Student: The target is an RNA recognition motif, with this sequence: MVKIFVGGLRPDVSELDLVMYISLYAQVNTIKVVRDKVTKRCKGYAFLEMASQAEAEKAVSMLNGETFSGQVLNIKISEEPAPAPKPYVKASKPYENRRPRS

The starting binder is a nanobody: ELQLVESGGGLVQAGGSLTVSCAASGRSFSDYGFAWSRQAPGKERELVAAITDSGNKVSADTVKGRFTISRDNAKNTLYLQMNSLKPEDTAMYYCAAIEGSRRSGGSVLEYWGQGTQVTVSG

Folding the sequences together gives this model.
Amino acid sequence: MVKIFVGGLRPDVSELDLVMYISLYAQVNTIKVVRDKVTKRCKGYAFLEMASQAEAEKAVSMLNGETFSGQVLNIKISEEPAPAPKPYVKASKPYENRRPRS
Amino acid sequence: ELQLVESGGGLVQAGGSLTVSCAASGRSFSDYGFAWSRQAPGKERELVAAITDSGNKVSADTVKGRFTISRDNAKNTLYLQMNSLKPEDTAMYYCAAIEGSRRSGGSVLEYWGQGTQVTVSG
Repeated sequence: MVKIFVGGLRPDVSELDLVMYISLYAQVNTIKVVRDKVTKRCKGYAFLEMASQAEAEKAVSMLNGETFSGQVLNIKISEEPAPAPKPYVKASKPYENRRPRS
Repeated sequence: ELQLVESGGGLVQAGGSLTVSCAASGRSFSDYGFAWSRQAPGKERELVAAITDSGNKVSADTVKGRFTISRDNAKNTLYLQMNSLKPEDTAMYYCAAIEGSRRSGGSVLEYWGQGTQVTVSG
């Protein structure tokens, strides 16, 4: 799954309206609207997990710069953080016997 | 006009499971997207899960991996399977329907049920 940033959201954004709008153009799996912990109002952005890189690119291509609820959407693909580092492996030196593949 | 009636709410222990249902009556169930939202006392209504008319399922981050939305177009019924319930899931659960395409640029009519209460104790 590929994460996208969706900015340009009103503080009172309807998550339902947002998710159904974006879903017209691309397959969304998860939505998280970022909200202030005290007021519970949207901080102006959300993160969505898209089904694939292709779906994420489609969302950006079709929706970035479009108007939603009177504000202009700013949509970009979030760089996925590197997977949590593999547990640090104290492999001593397996490297020196690596056979070339070609 | 689409009418929505939720059922299946009740009291459940923390860690338990519950399925709530939403029966839709009216035209063309398959043309609608549907959603479950919830509202606890003193809080704003929040999206829980949505399913598009094409069958794409979306979850709110707060219920990811625990709740699953589904639809049965033959029975005109929407479901929410809730697993691993927590006290903070206590809320009135509402189903909603949204007309299909929004490419022409505007919110269309949303239809809401009256809700079913889910209370998680423990």

Where do they meet?

Tutor: All the structures and binding effects here are predicted; none come from measurements. Numbering is sequential along each chain, not by an antibody scheme.

On the target's helices, Leu16 is surrounded by binder Ala35, Leu47, Ile98 and Trp112. In the binder's CDR3 loop, Ile98 also meets target Met20, Arg103 rests on target Tyr25, and Glu110 lies near target Asp17.

Along a target strand, binder Ser59 and Asp61 make backbone hydrogen bonds to the Asn29–Ile31 stretch, with binder Val58 nestled alongside. Nearby, binder Asn56 hydrogen-bonds to target Gln27 and Val28, and binder Lys64 forms a salt bridge with target Glu49.

Student: With that as the reference, could p.Lys57Gln boost binding?

Tutor: No, predicted binding stays about level, so the reference stands. Lysine and glutamine at this CDR2 position both just graze target Val28 and Asn29, suggesting that the charge matters little. Binder Val58 loses its contact with target Asn29 at no evident cost.

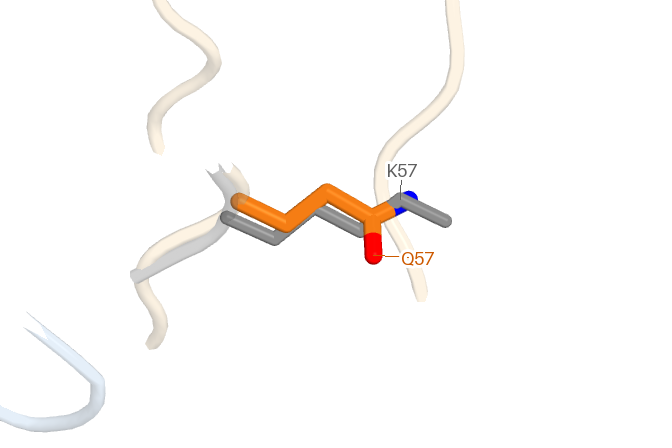
Close-up of p.Lys57Gln, with the old side chain gray and the new one orange; target residues, blue when present, are too distant to be drawn. Throughout, dashed lines are the polar contacts of just the one model drawn; the discussion ignores those that don't recur across predictions.

Student: Sort p.Arg103Glu into one of three bins: stronger binder, weaker binder, or no change.

Tutor: Weaker binder, by prediction. Arginine in CDR3 lies against target Tyr25, while glutamate finds no lasting contact. An aromatic ring is probably a better partner for the long, positive side chain than for a shorter, negative one.

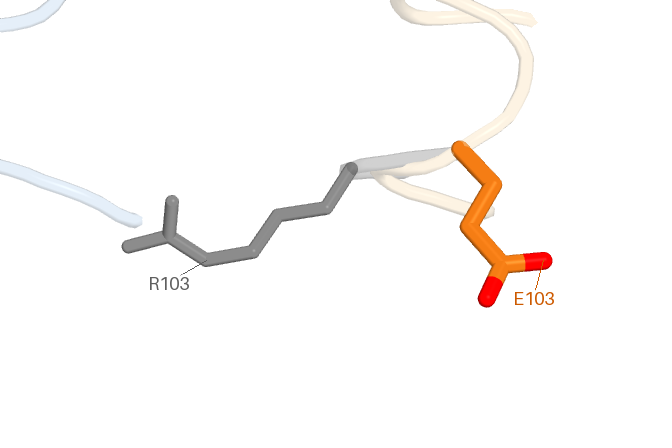
The p.Arg103Glu change, with the old binder laid onto the new pose and no target residue near enough to draw.

Student: True or false: p.Ala35Trp/p.Gly100Ser would boost affinity.

Tutor: False; predicted affinity falls sharply. In the reference, Ala35 of CDR1 sits against target Leu16, and Gly100 of CDR3 skims target Leu24. The new design cannot be placed reliably on the target. Tryptophan may overcrowd the cluster around Leu16, though the serine could contribute too.

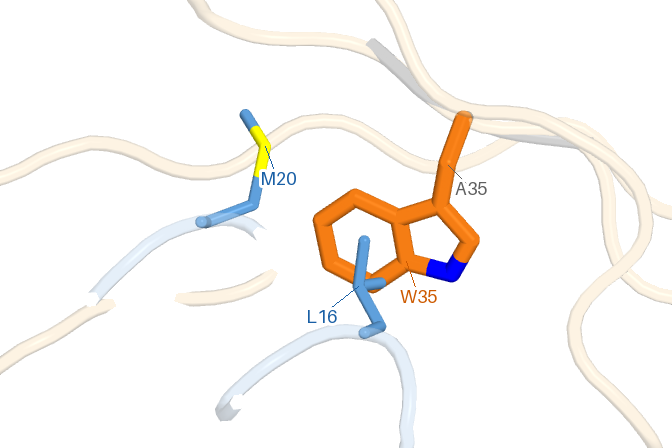
The p.Ala35Trp change on the reference pose, with target Leu16 and Met20.

Student: Is the interaction likely to be reinforced by p.Glu110Arg?

Tutor: No, it is predicted to be badly undermined. Binder Glu110 is close to another negative residue, target Asp17, so reversing its charge looks attractive. Yet arginine leaves no dependable binding arrangement, and the contacts do not explain why.

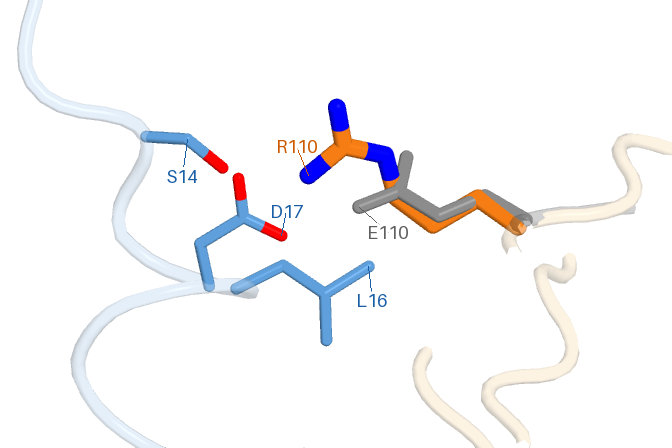
The p.Glu110Arg change on the reference pose, with target Ser14, Leu16 and Asp17.

Student: Could p.Ala50Leu/p.Gly100Leu tighten binding?

Tutor: No, modelled binding is greatly reduced. Ala50 in CDR2 brushes target Val19 and Met20, and binder Gly100 brushes target Leu24. With both leucines, no convincing complex forms. These hydrophobic neighbours should suit leucine, so perhaps one or both positions lack room.

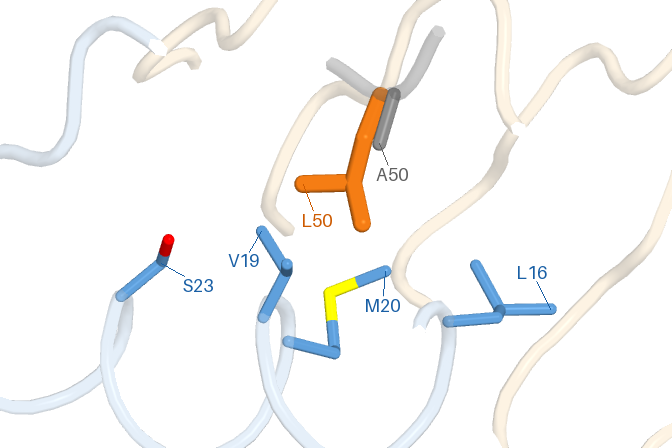
The p.Ala50Leu change, with target Leu16, Val19, Met20 and Ser23.

Student: Which bin takes p.Ile98Ala/p.Arg102Tyr: stronger, weaker or unchanged?

Tutor: Much weaker, as computed. Binder Ile98 covers target Leu16 and Met20, while binder Arg102 only skirts target Asp17, Tyr21, Leu24 and Phe68. The new design has no settled placement. Trimming isoleucine plausibly removes hydrophobic packing, but the two effects cannot be separated.

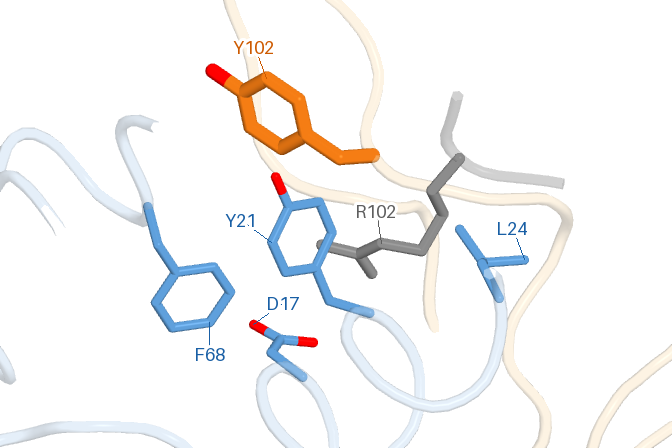
The p.Arg102Tyr change on the reference pose, with target Asp17, Tyr21, Leu24 and Phe68.

Student: True or false: p.Asn56Asp/p.Ser107Gly would raise affinity.

Tutor: False; expected affinity drops steeply, and the binder's position becomes uncertain. Asn56 in CDR2 hydrogen-bonds to target Gln27 and the backbone of Val28, and aspartate lacks its hydrogen-donating amide. Binder Ser107 hardly reaches target Asp17, but glycine could loosen CDR3. Either change may be responsible.

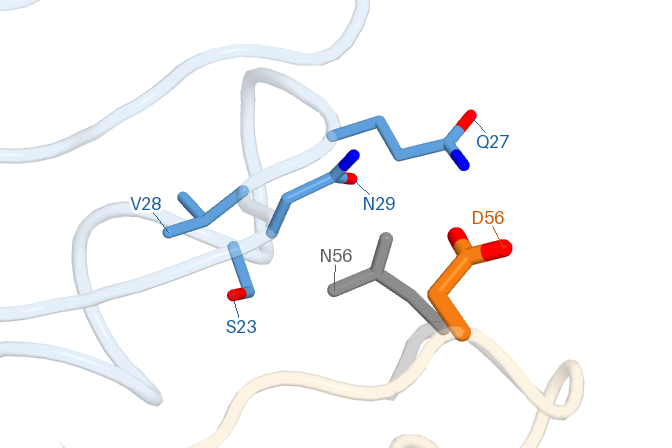
The p.Asn56Asp change on the reference pose, with target Ser23, Gln27, Val28 and Asn29.

Student: Is p.Ile98Pro/p.Arg103His likely to reinforce the interaction?

Tutor: No, the prediction has it severely undermined. Two CDR3 contacts are at stake: Ile98 with target Leu16 and Met20, and Arg103 with target Tyr25. Proline may distort the backbone and histidine may fall short of the tyrosine, but there is no trustworthy complex to inspect.

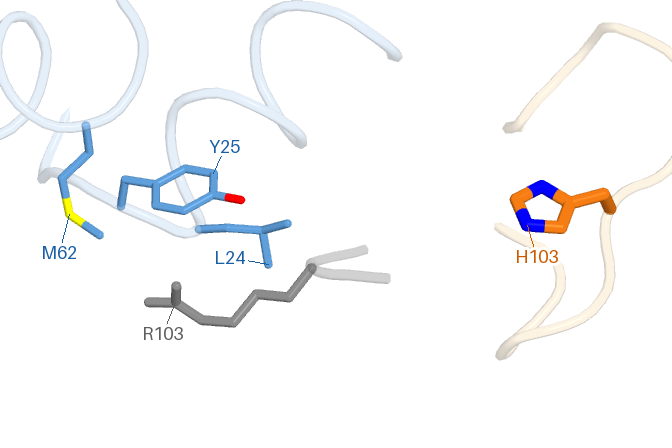
The p.Arg103His change on the reference pose, with target Leu24, Tyr25 and Met62.

Student: Could p.Lys57Pro/p.Val58Phe improve binding?

Tutor: No, predicted binding is far weaker, with no reliable pose. Binder Lys57 scarcely meets the target, but its neighbour Val58 fits against target Val19 and Val28 through Ile31. Proline might bend this strand-pairing segment, and phenylalanine might overfill the valine's space.

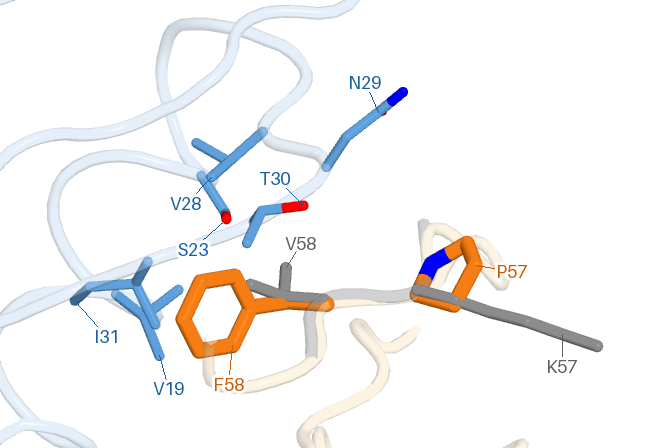
The p.Lys57Pro/p.Val58Phe changes on the reference pose, with target Val19, Ser23 and Val28 through Ile31.

Student: How would you sort p.Lys57His/p.Gly100Phe: stronger, weaker or unchanged?

Tutor: Weaker, according to the prediction. Binder Phe100 does lean on target Tyr21 and Leu24, where glycine offers almost nothing. However, binder His57 grazes only target Val28, and binder Leu47 loses its backbone hydrogen bond to target Glu15. Accommodating the large ring may shift the binder, although histidine could share the blame.

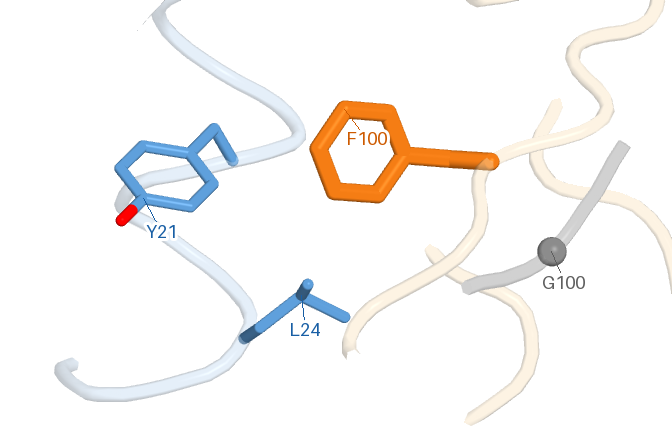
The p.Gly100Phe change, with the old binder laid onto the new pose beside target Tyr21 and Leu24.

Student: True or false: p.Val58Phe alone would boost affinity.

Tutor: False; computed affinity goes down. Valine's fit between target Val19 and the Val28–Ile31 stretch gives way to an uncertain placement, suggesting that the ring is too bulky. The loss is smaller than when p.Lys57Pro accompanies it, so proline probably does additional harm.

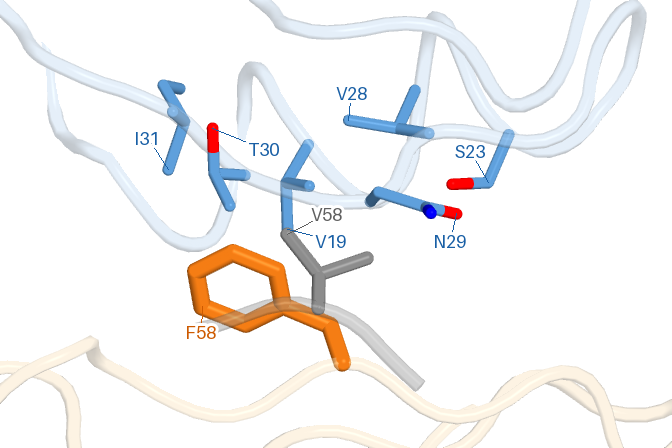
The p.Val58Phe change, with target Val19, Ser23 and Val28 through Ile31.

Student: Would p.Arg102Glu/p.Ser107Thr reinforce the interaction?

Tutor: No, it is expected to be greatly undermined. Both original CDR3 residues touch the target only lightly, yet the new design finds no clear pose. Both lie near target Asp17, which might repel glutamate, but an effect of threonine cannot be excluded.

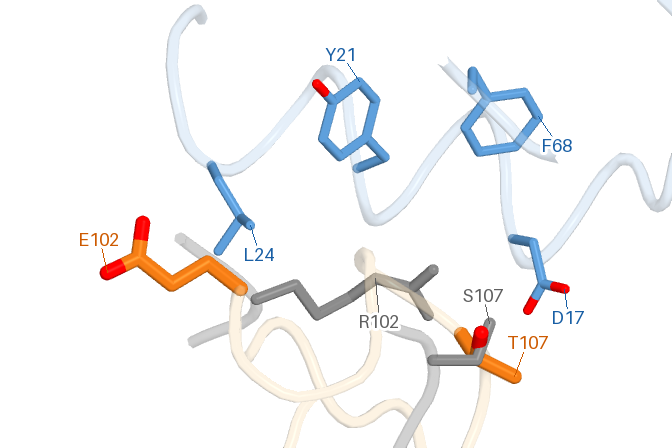
The p.Arg102Glu/p.Ser107Thr changes on the reference pose, with target Asp17, Tyr21, Leu24 and Phe68.

Student: Could p.Gly100Val boost binding?

Tutor: Yes, predicted binding improves, and this design becomes the reference. Where glycine merely skims target Leu24, valine settles against target Met20, Tyr21 and Leu24. A compact, branched side chain seems to fill this hydrophobic patch without crowding it. The designs with serine, leucine and phenylalanine here each carry a second change, so they do not prove those residues unsuitable.

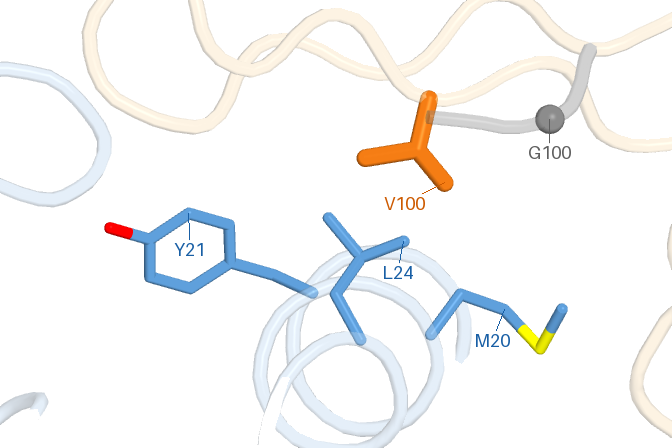
The p.Gly100Val change, with the old binder laid onto the new pose beside target Met20, Tyr21 and Leu24.

Student: With Val100 kept, is p.Asn56Gly/p.Arg102Asn stronger, weaker or unchanged?

Tutor: Far weaker, as modelled. Binder Gly56 gives up the hydrogen bonds to target Gln27 and Val28. Binder Arg102 rests on target Leu24 in this reference, whereas asparagine only brushes Leu24 and Tyr25. Backbone hydrogen bonds from binder Leu47 to target Glu15 and from binder Asp61 to target Ile31 also disappear, suggesting that the pair loosens the wider interface.

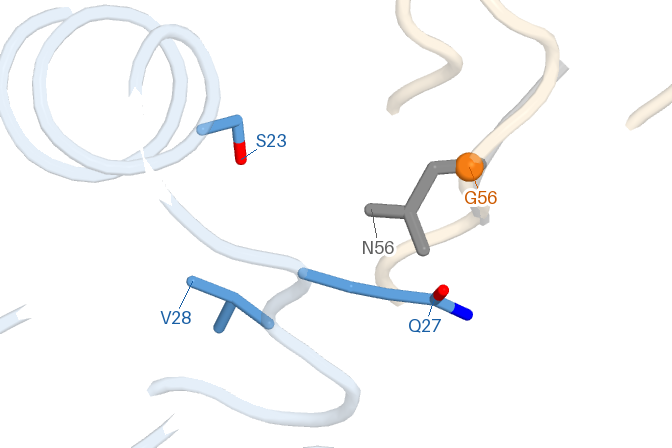
The p.Asn56Gly change, with target Ser23, Gln27 and Val28.

Student: True or false: p.Phe34Leu/p.Ser59His would raise affinity.

Tutor: True, predicted affinity goes up, and both changes join the reference. Binder position 34 in CDR1 still just reaches target Met20. His59 in CDR2 keeps serine's bonds to target Asn29 and Ile31, which run backbone to backbone and need no side-chain atoms. Binder Val108 loses its packing against target Asp17. These contacts do not clearly explain the gain.

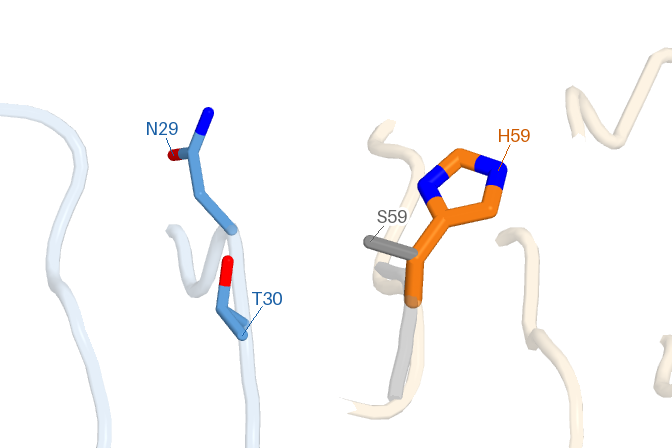
The p.Ser59His change, with target Asn29 and Thr30.

Student: Is the interaction likely to be reinforced by p.Glu99Lys/p.Ser101Thr?

Tutor: Yes, it is predicted to be reinforced, and the reference takes on both changes. Neither residue at binder position 99 holds a steady target contact, and Thr101, like serine, grazes target Tyr21 and Leu24. Next door, however, binder Arg102 gains packing against target Tyr25. The pair may help indirectly by adjusting the shape of CDR3.

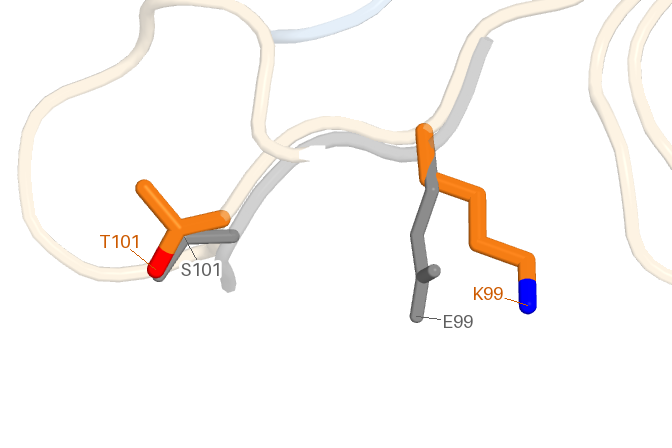
The p.Glu99Lys/p.Ser101Thr changes, with no target residue near enough to draw.

Student: Could p.Thr52Glu/p.Arg103Leu strengthen binding?

Tutor: No, computed binding is much reduced, and the binder sits differently. Thr52 in CDR2 lightly touches target Met20 and Ser23, whereas glutamate ends up against target Asp17, a probably unfavorable meeting of negative charges. Binder Arg103 only brushes target Thr67 in this reference, and leucine keeps no consistent contact. Either change could drive the shift.

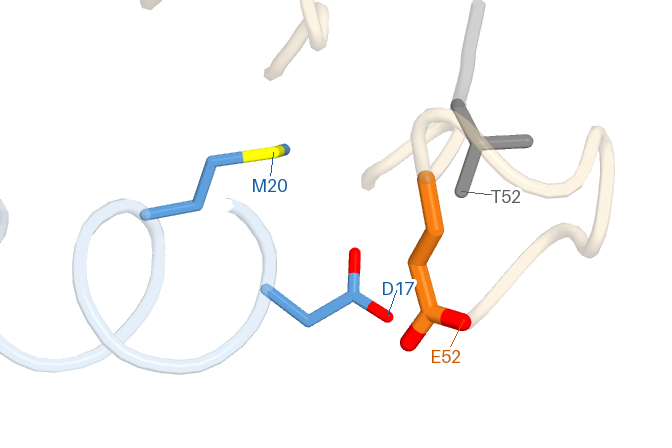
The p.Thr52Glu change, with the old binder laid onto the new pose beside target Asp17 and Met20.

Student: Sort p.Asn56Tyr: stronger binder, weaker binder, or no change?

Tutor: A much weaker binder, by prediction. In this reference, binder Asn56 lies against target Gln27 without its earlier hydrogen bonds, and tyrosine lies there too. The contacts therefore leave the loss unexplained, though the larger ring may fit poorly.

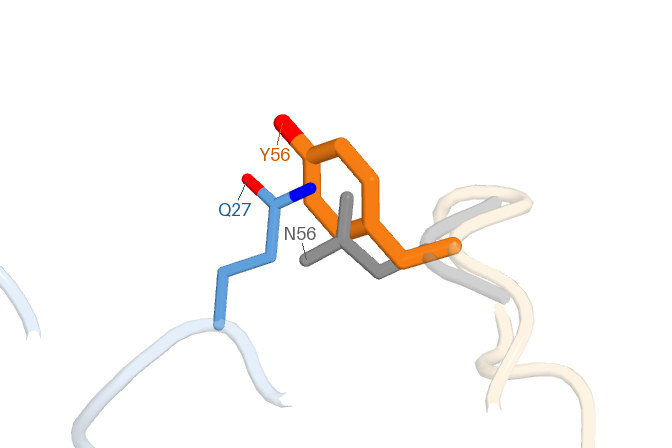
The p.Asn56Tyr change, with target Gln27.

Student: Which design is best overall?

Tutor: The one carrying p.Phe34Leu/p.Ser59His/p.Glu99Lys/p.Gly100Val/p.Ser101Thr. It is predicted to bind far better than the start, with a confidently modelled interface. Its sequence is: ELQLVESGGGLVQAGGSLTVSCAASGRSFSDYGLAWSRQAPGKERELVAAITDSGNKVHADTVKGRFTISRDNAKNTLYLQMNSLKPEDTAMYYCAAIKVTRRSGGSVLEYWGQGTQVTVSG

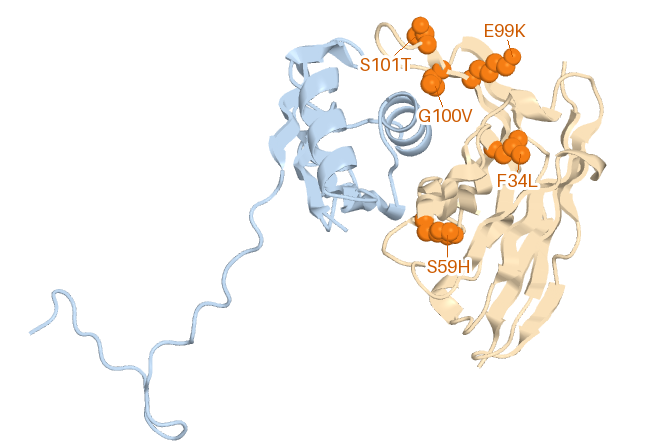
The whole final complex, with the target pale blue, the binder pale orange and side chains that differ from the start as orange spheres.

Student: What does this target want from a binder?

Tutor: The predictions favor hydrophobic cover for its helices. Binder Ala35, Leu47, Ile98 and Trp112 enclose target Leu16, and a compact valine at binder position 100 extends that cover across target Met20, Tyr21 and Leu24. That valine is the only gain traceable to a single change. Beyond it, binder Arg102 packs and hydrogen-bonds at target Leu24 and Tyr25, and binder Ser104 pairs backbones with target Ser69.

They also favor preserving the backbone bonds from binder positions 59 and 61 to the target's Asn29–Ile31 strand, with a modest hydrophobic side chain such as valine at binder position 58 and asparagine at 56. Complementary charges complete the site: binder Asp61 with target Lys32, and binder Lys64 with target Glu49.

They disfavor tyrosine at binder position 56, phenylalanine at 58, glutamate at 103, arginine at 110 and probably proline at 57. Paired changes give less certain warnings against bulk at 35 or 50 and against replacing Ile98 or Arg102. Overall, they favor filling available space with modest side chains while keeping the existing backbone bonds in place.